# Side-chain edits in a nanobody against a DUF3846 protein

The target, a DUF3846 domain-containing protein from Micrococcaceae: MQAAIIPADRTQPIRFEEITPDLETLQSLAGGDIQLVGLRPYSMNMYLNENGKLEALPANPRATVLCHWSEAIRADDFICGDAIILGPIDDDGEETGLRDVQVDWLRRFEAENSAPAATEQQ

The starting nanobody (VHH): EVQLVESGGGLVQPGGSLTLSCAASGFTSEPIMTAWYRQAPGKKRELVAFILDDGSTSYMDSVKGRFTISRDNAKNSVYLQMNSLRAEDTAVYYCAALAESLPSLSWGQGTLVTVSS

Predicted structure:
């Protein structure tokens, strides 16, 4: 199913991958035990390392902004480590993939984050 | 001691402009993100715009094309240029910073922006 991966390393773009969303795959992508955070206004779920601050994983400002816009975490809190985005959990409790509208929204979010001044030679 | 100090708030007519400033001091490492939030009476604090340490920016949908966030590293300051202001932009505007060395975002005291005819 379609997932988005938001690296904490801001030099790496958001990438979109077909994954099998089993526990091992999500743990491997997150780098440890996982926590789910609901991005309700966007009908998406975010998976991240539940111990990211304890493990001193780098802060993830793009994931943090999505959580703040979704009111999914306290405004003074932030996300650490890589984040994995999937669709909502279905009525049977199964993972769902991102739909085209969600992929398009995430692509626009990343494109709009590019500073215009970077193309003009600061 | 980490400090963020906002300035530039005030009363302005609809369609007018204001520039908010946020002066930062006391950080041991450069913040990876500096952002503007706002809180209108009776509403939750919402993220308006952010700028990352690599210069990339983004904005909430309702302010795109009207607001511009920028940074002057020589002055340790971040600015929010607000154009084409509307009544719904009336709020207390807060500067915030994410620094990895701290357990949470750091916040300024806020500056009031009132958009009224």
């Amino acid at each position: 199913m379609q997932a988005a991966i938001i690296p904490a390393d801001r030099t790496q773009p958001i990438r979109f991958e077909e994954i099998t969303p089993d526990l091992e795959t999500l743990q491997s992508l997150a780098g440890g035990d996982i926590q789910l955070v609901g991005l309700r206004p966007y009908s998406m779920n975010m998976y991240l390392n539940e111990n990211g601050k304890l493990e001193a994983l780098p802060a993830n400002p793009r994931a943090t902004v999505l959580c703040h816009w979704s009111e999914a975490i306290r405004a003074d809190d932030f996300i650490c480590g890589d984040a994995i985005i999937l669709g909502p959990i279905d009525d049977d409790g199964e993972e769902t993939g991102l739909r085209d509208v969600q992929v398009d929204w995430l692509r626009r979010f990343e494109a709009e984050n590019s500073a215009p001044a970077a193309t003009e030679q600061q | 001691e980490v400090q963020l100090v906002e300035s530039g708030g005030g009363l302005v007519q609809p369609g007018g402009s204001l520039t908010l400033s946020c002066a930062a001091s006391g950080f041991t490492s450069e913040p990876i993100m500096t952002a503007w939030y706002r809180q209108a009476p009776g509403k939750k604090r919402e993220l308006v715009a952010f700028i990352l340490d690599d210069g990339s920016t983004s904005y909430m949908d309702s302010v795109k094309g009207r607001f511009t966030i920028s940074r002057d590293n020589a002055k340790n300051s971040v600015y929010l240029q607000m154009n084409s202001l509307r009544a719904e932009d009336t709020a207390v505007y807060y500067c915030a910073a994410l620094a990895e060395s701290l357990p949470s975002l750091s916040w300024g005291q806020g500056t009031l922006v009132t958009v009224s005819s």

The site combined a helical face of the target, bearing Pro61, Val65, His68 and Trp69, with a loop running through Asp76 and Phe78. The nanobody's CDR1, CDR2 and framework covered the helical face, and CDR2 also reached the target's Arg10 and Asn113. CDR3 lay along the loop and extended to the target's Lys53 and Ala59. Residues are numbered sequentially along each chain, without an antibody numbering scheme.

All structures and binding effects described here were predicted by computation, and none was measured. Each round compared one edit with the working design, the best variant up to that point.

Round 1. D53W, in CDR2, was expected to reduce affinity. Asp53 had formed a salt bridge with the target's Arg10, whereas tryptophan could only lie against that arginine. The binder's Met33 also lost contact with target Pro61. The large neutral ring was apparently a poor exchange for a complementary charge.

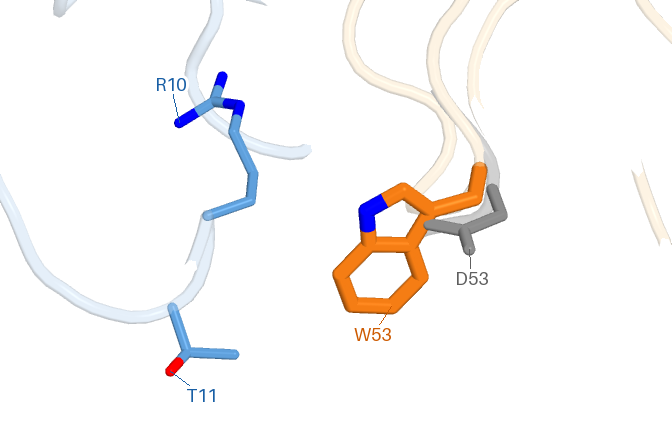
D53W beside target Arg10 and Thr11, with the old side chain in gray, the new one in orange and target residues in blue. The close-ups each come from a single predicted structure, whose polar contacts are dashed; the text counts only contacts that most of the models share.

Round 2. The CDR3 edit S104M was predicted to be tolerated, with no real gain. Methionine rested against the target's Asp76 as serine had, so its extra length found no new partner. The binder's Glu100 lost its hydrogen bond to the backbone of target Ala59, and the working design kept serine.

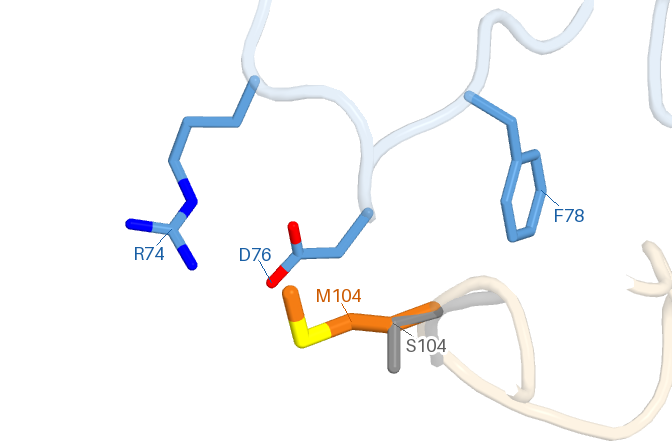
S104M with target Arg74, Asp76 and Phe78.

Round 3. At the same position, S104I was predicted to be severely damaging. Serine had sat against target Asp76, but the isoleucine variant could not be placed reliably on the target, leaving no contacts to compare. Since methionine had been accepted, the trouble may have been isoleucine's branch next to the backbone, which can restrict a loop's shape.

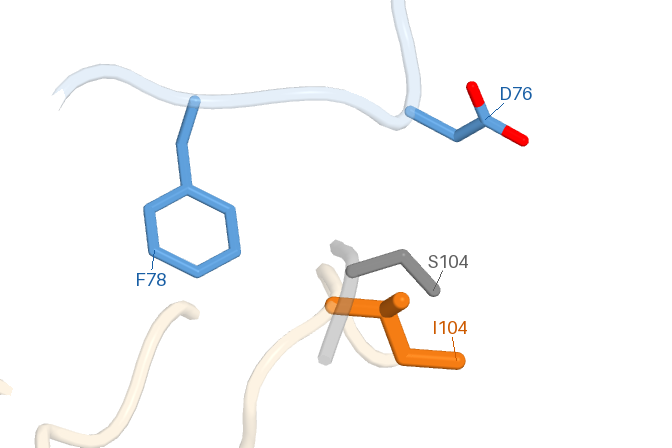
S104I near target Asp76 and Phe78.

Round 4. L52Y, in CDR2, gave a better predicted binder and became the working design. Leucine had contacted only the target's Pro61, while tyrosine spanned both Pro61 and Arg10. The binder's Met33 also gained contact with target Val65. An aromatic face pairs well with proline rings and with the flat end of arginine, which plausibly explained the gain.

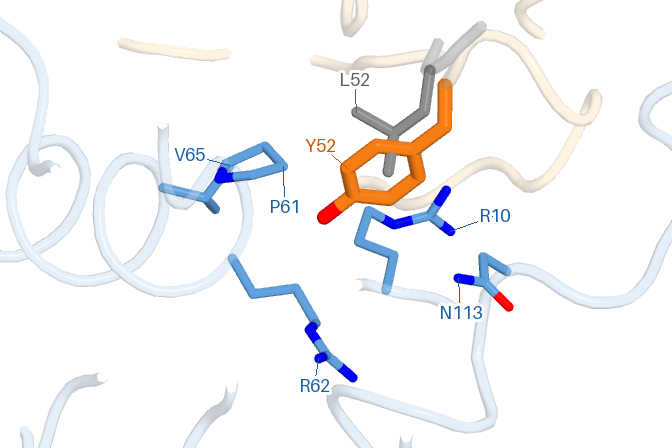
L52Y among target Arg10, Pro61, Arg62, Val65 and Asn113.

Round 5. Y52D was expected to reduce affinity sharply. The ring between target Arg10 and Pro61 was gone, and no dependable model of the complex emerged. Although aspartate can pair with arginine, it probably offered too little nonpolar surface for a position beside the proline.

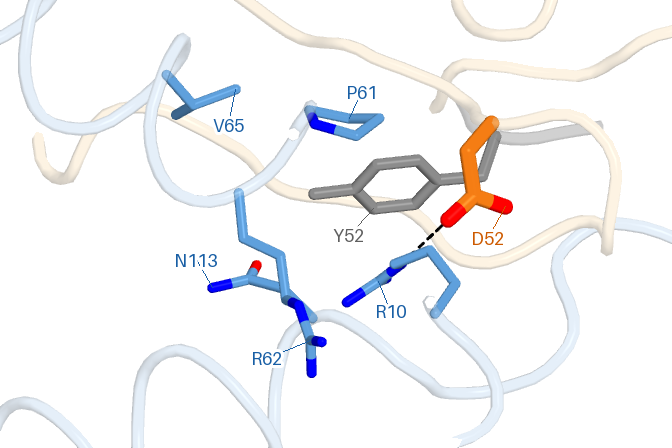
Y52D with target Arg10, Pro61 and neighboring residues.

Round 6. In CDR1, M33S produced a much poorer predicted binder. Methionine had reached Val65 on the target's helical face, whereas the serine variant's binding mode was uncertain. A short polar side chain presumably left that hydrophobic patch poorly covered.

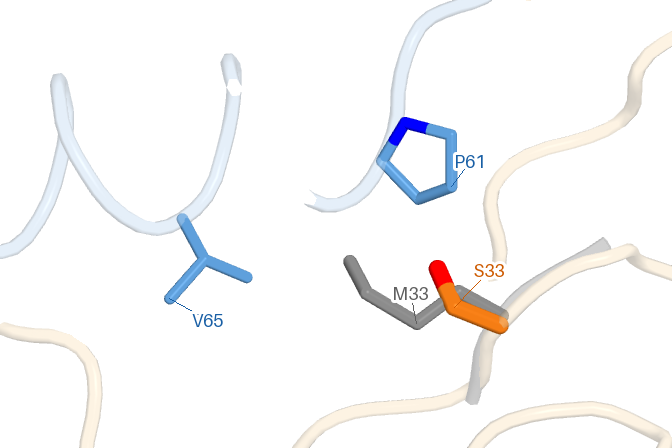
M33S opposite target Pro61 and Val65.

Round 7. Back in CDR2, Y52R was predicted to be very harmful. Tyrosine had lain against target Arg10 and Pro61, but with arginine the nanobody found no convincing placement. Losing the ring and bringing a positive charge close to Arg10 may both have contributed.

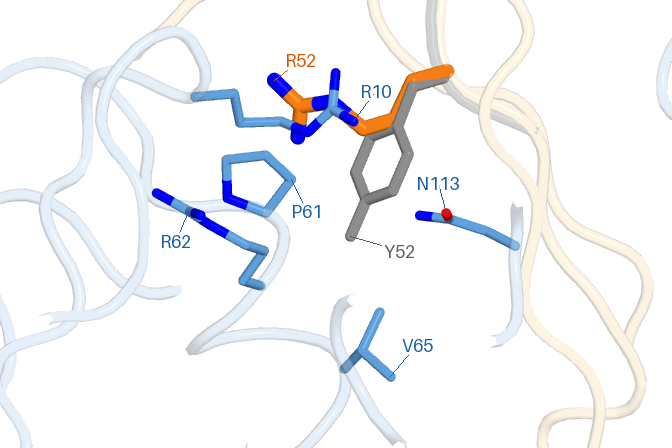
Y52R superimposed on the working design's pose, with target Arg10, Pro61 and Arg62.

Round 8. L98I, in CDR3, was expected to reduce affinity greatly. Both isomers contacted the target's Phe78, and the only loss was the packing of binder Glu100 against target Ala59. The contacts did not account for so large an effect, though moving the branch toward the backbone may have disturbed the loop's fit.

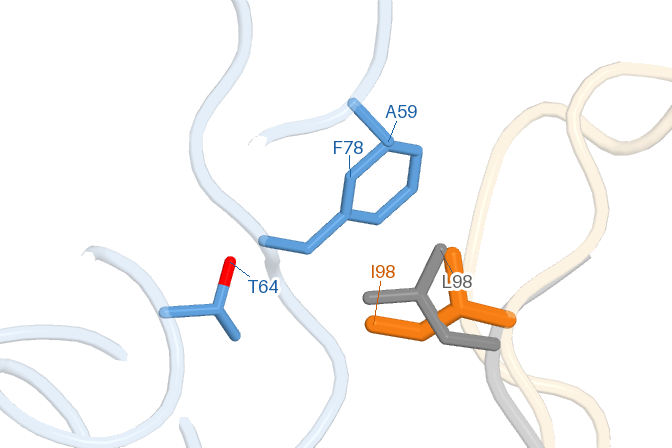
L98I with target Ala59, Thr64 and Phe78.

Round 9. Further along CDR3, L105M was predicted to be advantageous and was carried forward. Like leucine, methionine nestled against the target's His68, Asp76 and Phe78, and its backbone hydrogen-bonded to that of Asp76. With the partners unchanged, one possible explanation was that a flexible, unbranched chain fitted this surface more comfortably.

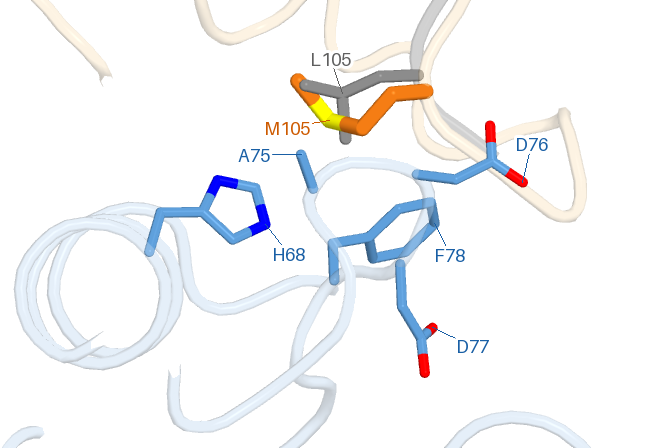
L105M beside target His68 and the stretch from Ala75 to Phe78.

Round 10. Y52A made the nanobody a far poorer predicted binder. In the working design, this CDR2 tyrosine contacted target Arg10, Pro61 and now Asn113, to which it also hydrogen-bonded. Alanine kept only Arg10, and the nanobody shifted on the target. Among other changes, binder Met33 moved from target Val65 to Pro61, and binder Phe50 left target Trp69. The larger side chain seemed to help set the orientation of the whole interface.

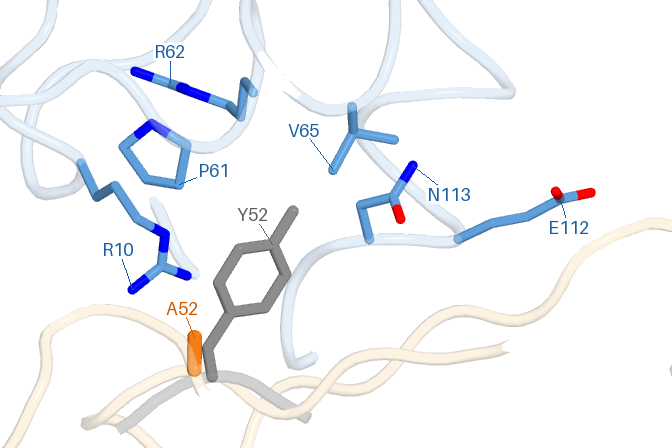
Y52A with target Arg10, Pro61, Val65, Glu112 and Asn113.

Round 11. S58G, also in CDR2, was expected to enhance affinity and joined the working design. Serine had hydrogen-bonded to target Glu112, whereas glycine merely grazed Asn113. The binder's Tyr52 lost its hold on Asn113, and its Asp53 lost the salt bridge to Arg10. In return, binder Ile32 and Met33 gained contact with target Ala59 and Pro61, respectively. Removing the side chain may have let CDR1 settle closer, outweighing the polar losses.

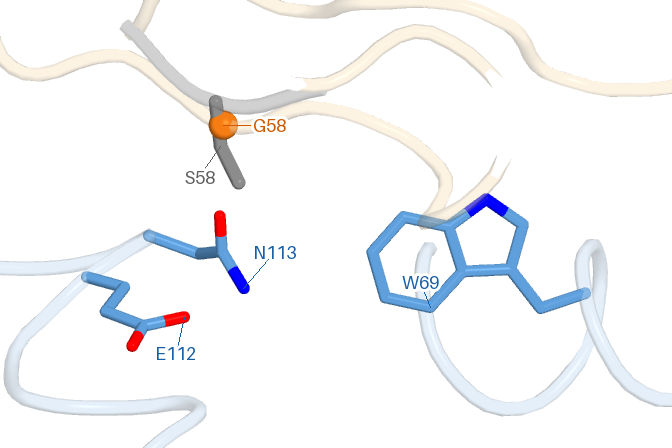
S58G near target Trp69, Glu112 and Asn113.

Round 12. G58Q was predicted to be highly damaging. Unlike glycine, glutamine pressed against the target's Trp69, Phe109, Glu112 and Asn113, hydrogen-bonding to the last two. However, the CDR1 contacts gained in the previous round disappeared, as did the packing of framework Tyr37 against target His68. The long side chain appeared to win local contacts at the expense of the wider fit.

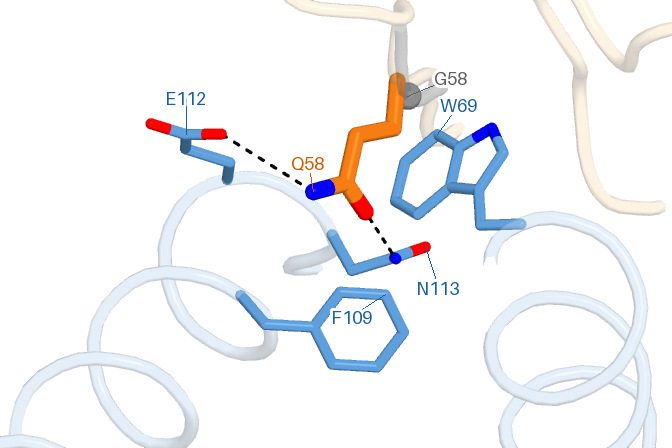
G58Q with target Trp69, Phe109, Glu112 and Asn113.

Round 13. In CDR3, E100Y yielded a poorer predicted binder. Glutamate had lain against target Ala59 and hydrogen-bonded to its backbone, but tyrosine found no lasting partner. Binder Ile32 and Met33 also slipped off target Ala59 and Pro61, suggesting that glutamate helped secure this part of the interface.

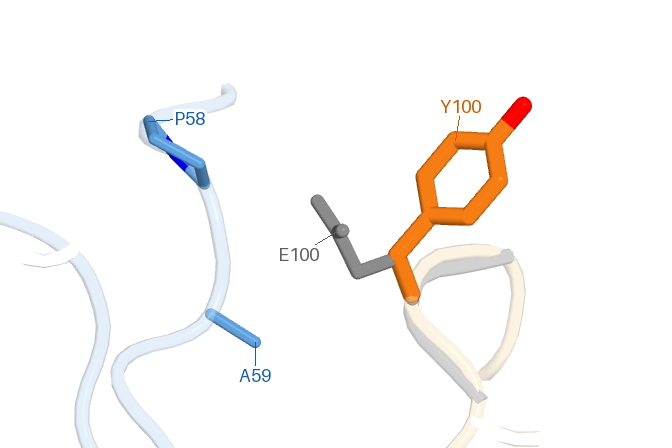
E100Y beside target Pro58 and Ala59.

Round 14. P103W, in the same loop, was expected to reduce affinity markedly. Proline's backbone had accepted a hydrogen bond from target Lys53. Tryptophan gave that up and spread over the target's Ala56, Leu57, Phe78 and Cys80, while binder Leu98, Glu100 and Met105 lost packing against target Thr64, Ala59 and His68, respectively. The rigid proline had probably held CDR3 in a shape that served those neighbors.

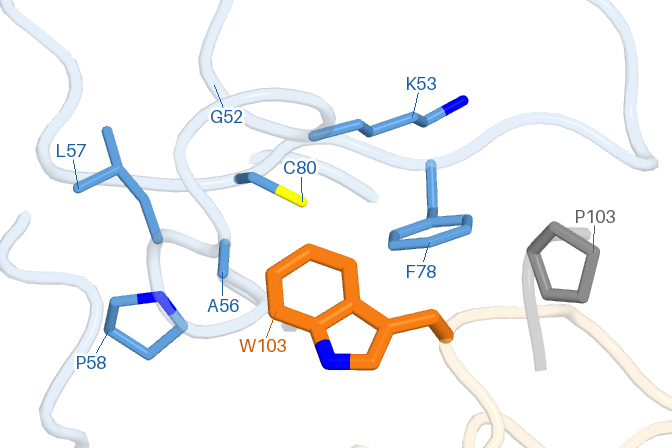
P103W with target Lys53, Ala56, Leu57, Phe78 and Cys80.

Round 15. S104L was predicted to be harmless but no improvement, and it was not kept. Serine by now only brushed target Asp76 and Phe78, and leucine made firmer contact with Asp76. Its acceptance supported the idea that isoleucine's branch position, more than its size, had been the problem.

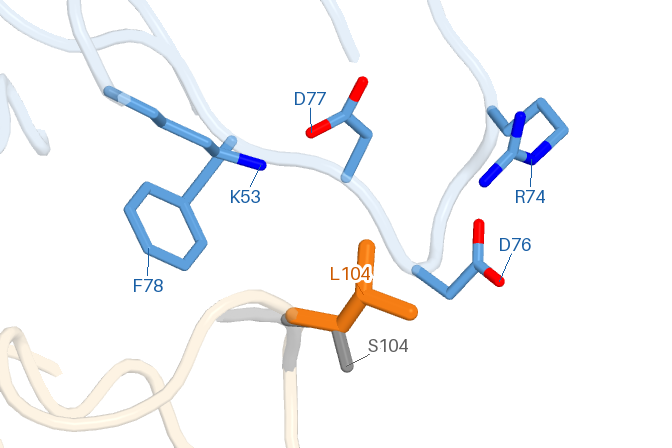
S104L near target Lys53, Asp76, Asp77 and Phe78.

Round 16. S104Y left predicted affinity about the same, so serine stayed. Tyrosine replaced serine's light contacts with packing against target Asp77. Elsewhere, binder Ser56 gained a hydrogen bond to the backbone of target Ala115, while binder Met105 lost contact with target His68. These changes may have offset one another.

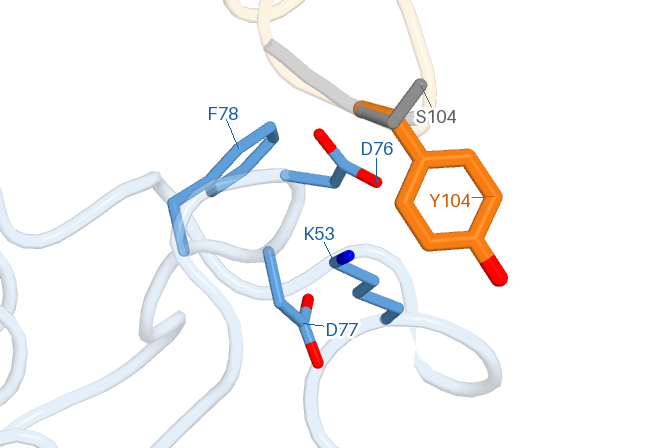
S104Y with target Lys53 and Asp76 through Phe78.

Round 17. The CDR2 edit Y59F was predicted to be neutral and was not adopted. Tyrosine had only skimmed the target's Trp69 and Asn113, and phenylalanine stayed in faint contact with Trp69. The hydroxyl group seemed to contribute little at this fringe of the interface.

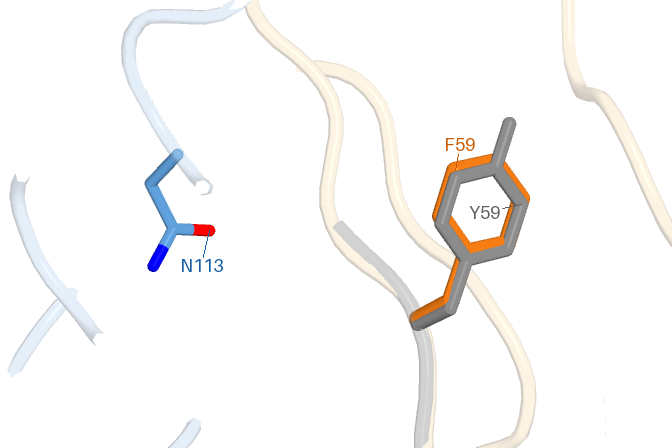
Y59F near target Asn113.

The best design of the series carried L52Y/S58G/L105M and was a far better predicted binder than the start, with a confidently modelled interface.

Its sequence: EVQLVESGGGLVQPGGSLTLSCAASGFTSEPIMTAWYRQAPGKKRELVAFIYDDGSTGYMDSVKGRFTISRDNAKNSVYLQMNSLRAEDTAVYYCAALAESLPSMSWGQGTLVTVSS

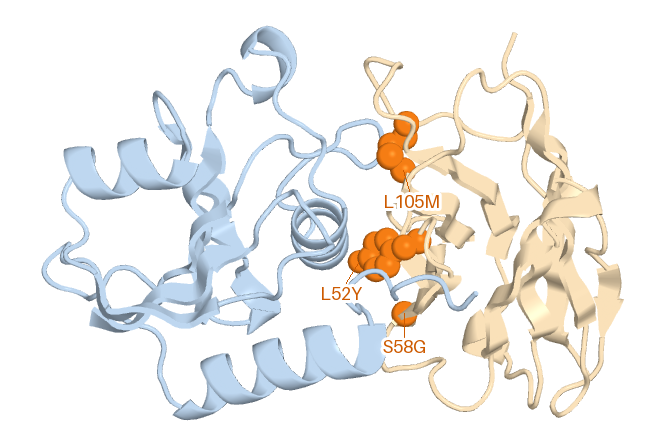
The final complex, with the target in pale blue, the nanobody in pale orange and the L52Y/S58G/L105M positions as orange spheres.

The predictions favored a binder that covered the target's helical face with nonpolar and aromatic side chains. In the final model, binder Met33 lay over Pro61 and Val65, while binder Tyr52 bridged Pro61 and Arg10. The binder's Ile32, Tyr37, Leu47 and Phe50 added to this cover, although they were never varied. Acidic CDR2 residues appeared to suit target Arg10, whose salt bridge came from Asp53 at the start and Asp54 at the end. At binder position 58, glycine was the best option tried.

In CDR3, the predictions favored leucine at 98 and methionine at 105 against target Phe78, glutamate at 100 beside target Ala59, and proline at 103 beside target Lys53. Binder position 104 accepted several side chains without benefit, and position 59 could spare its hydroxyl. The models argued against isoleucine at 98 or 104, small or charged residues at 52, serine at 33, and the bulkier replacements tried at 53, 58, 100 and 103. Extra contacts at one position were a poor guide when they came at the cost of packing across the rest of the site.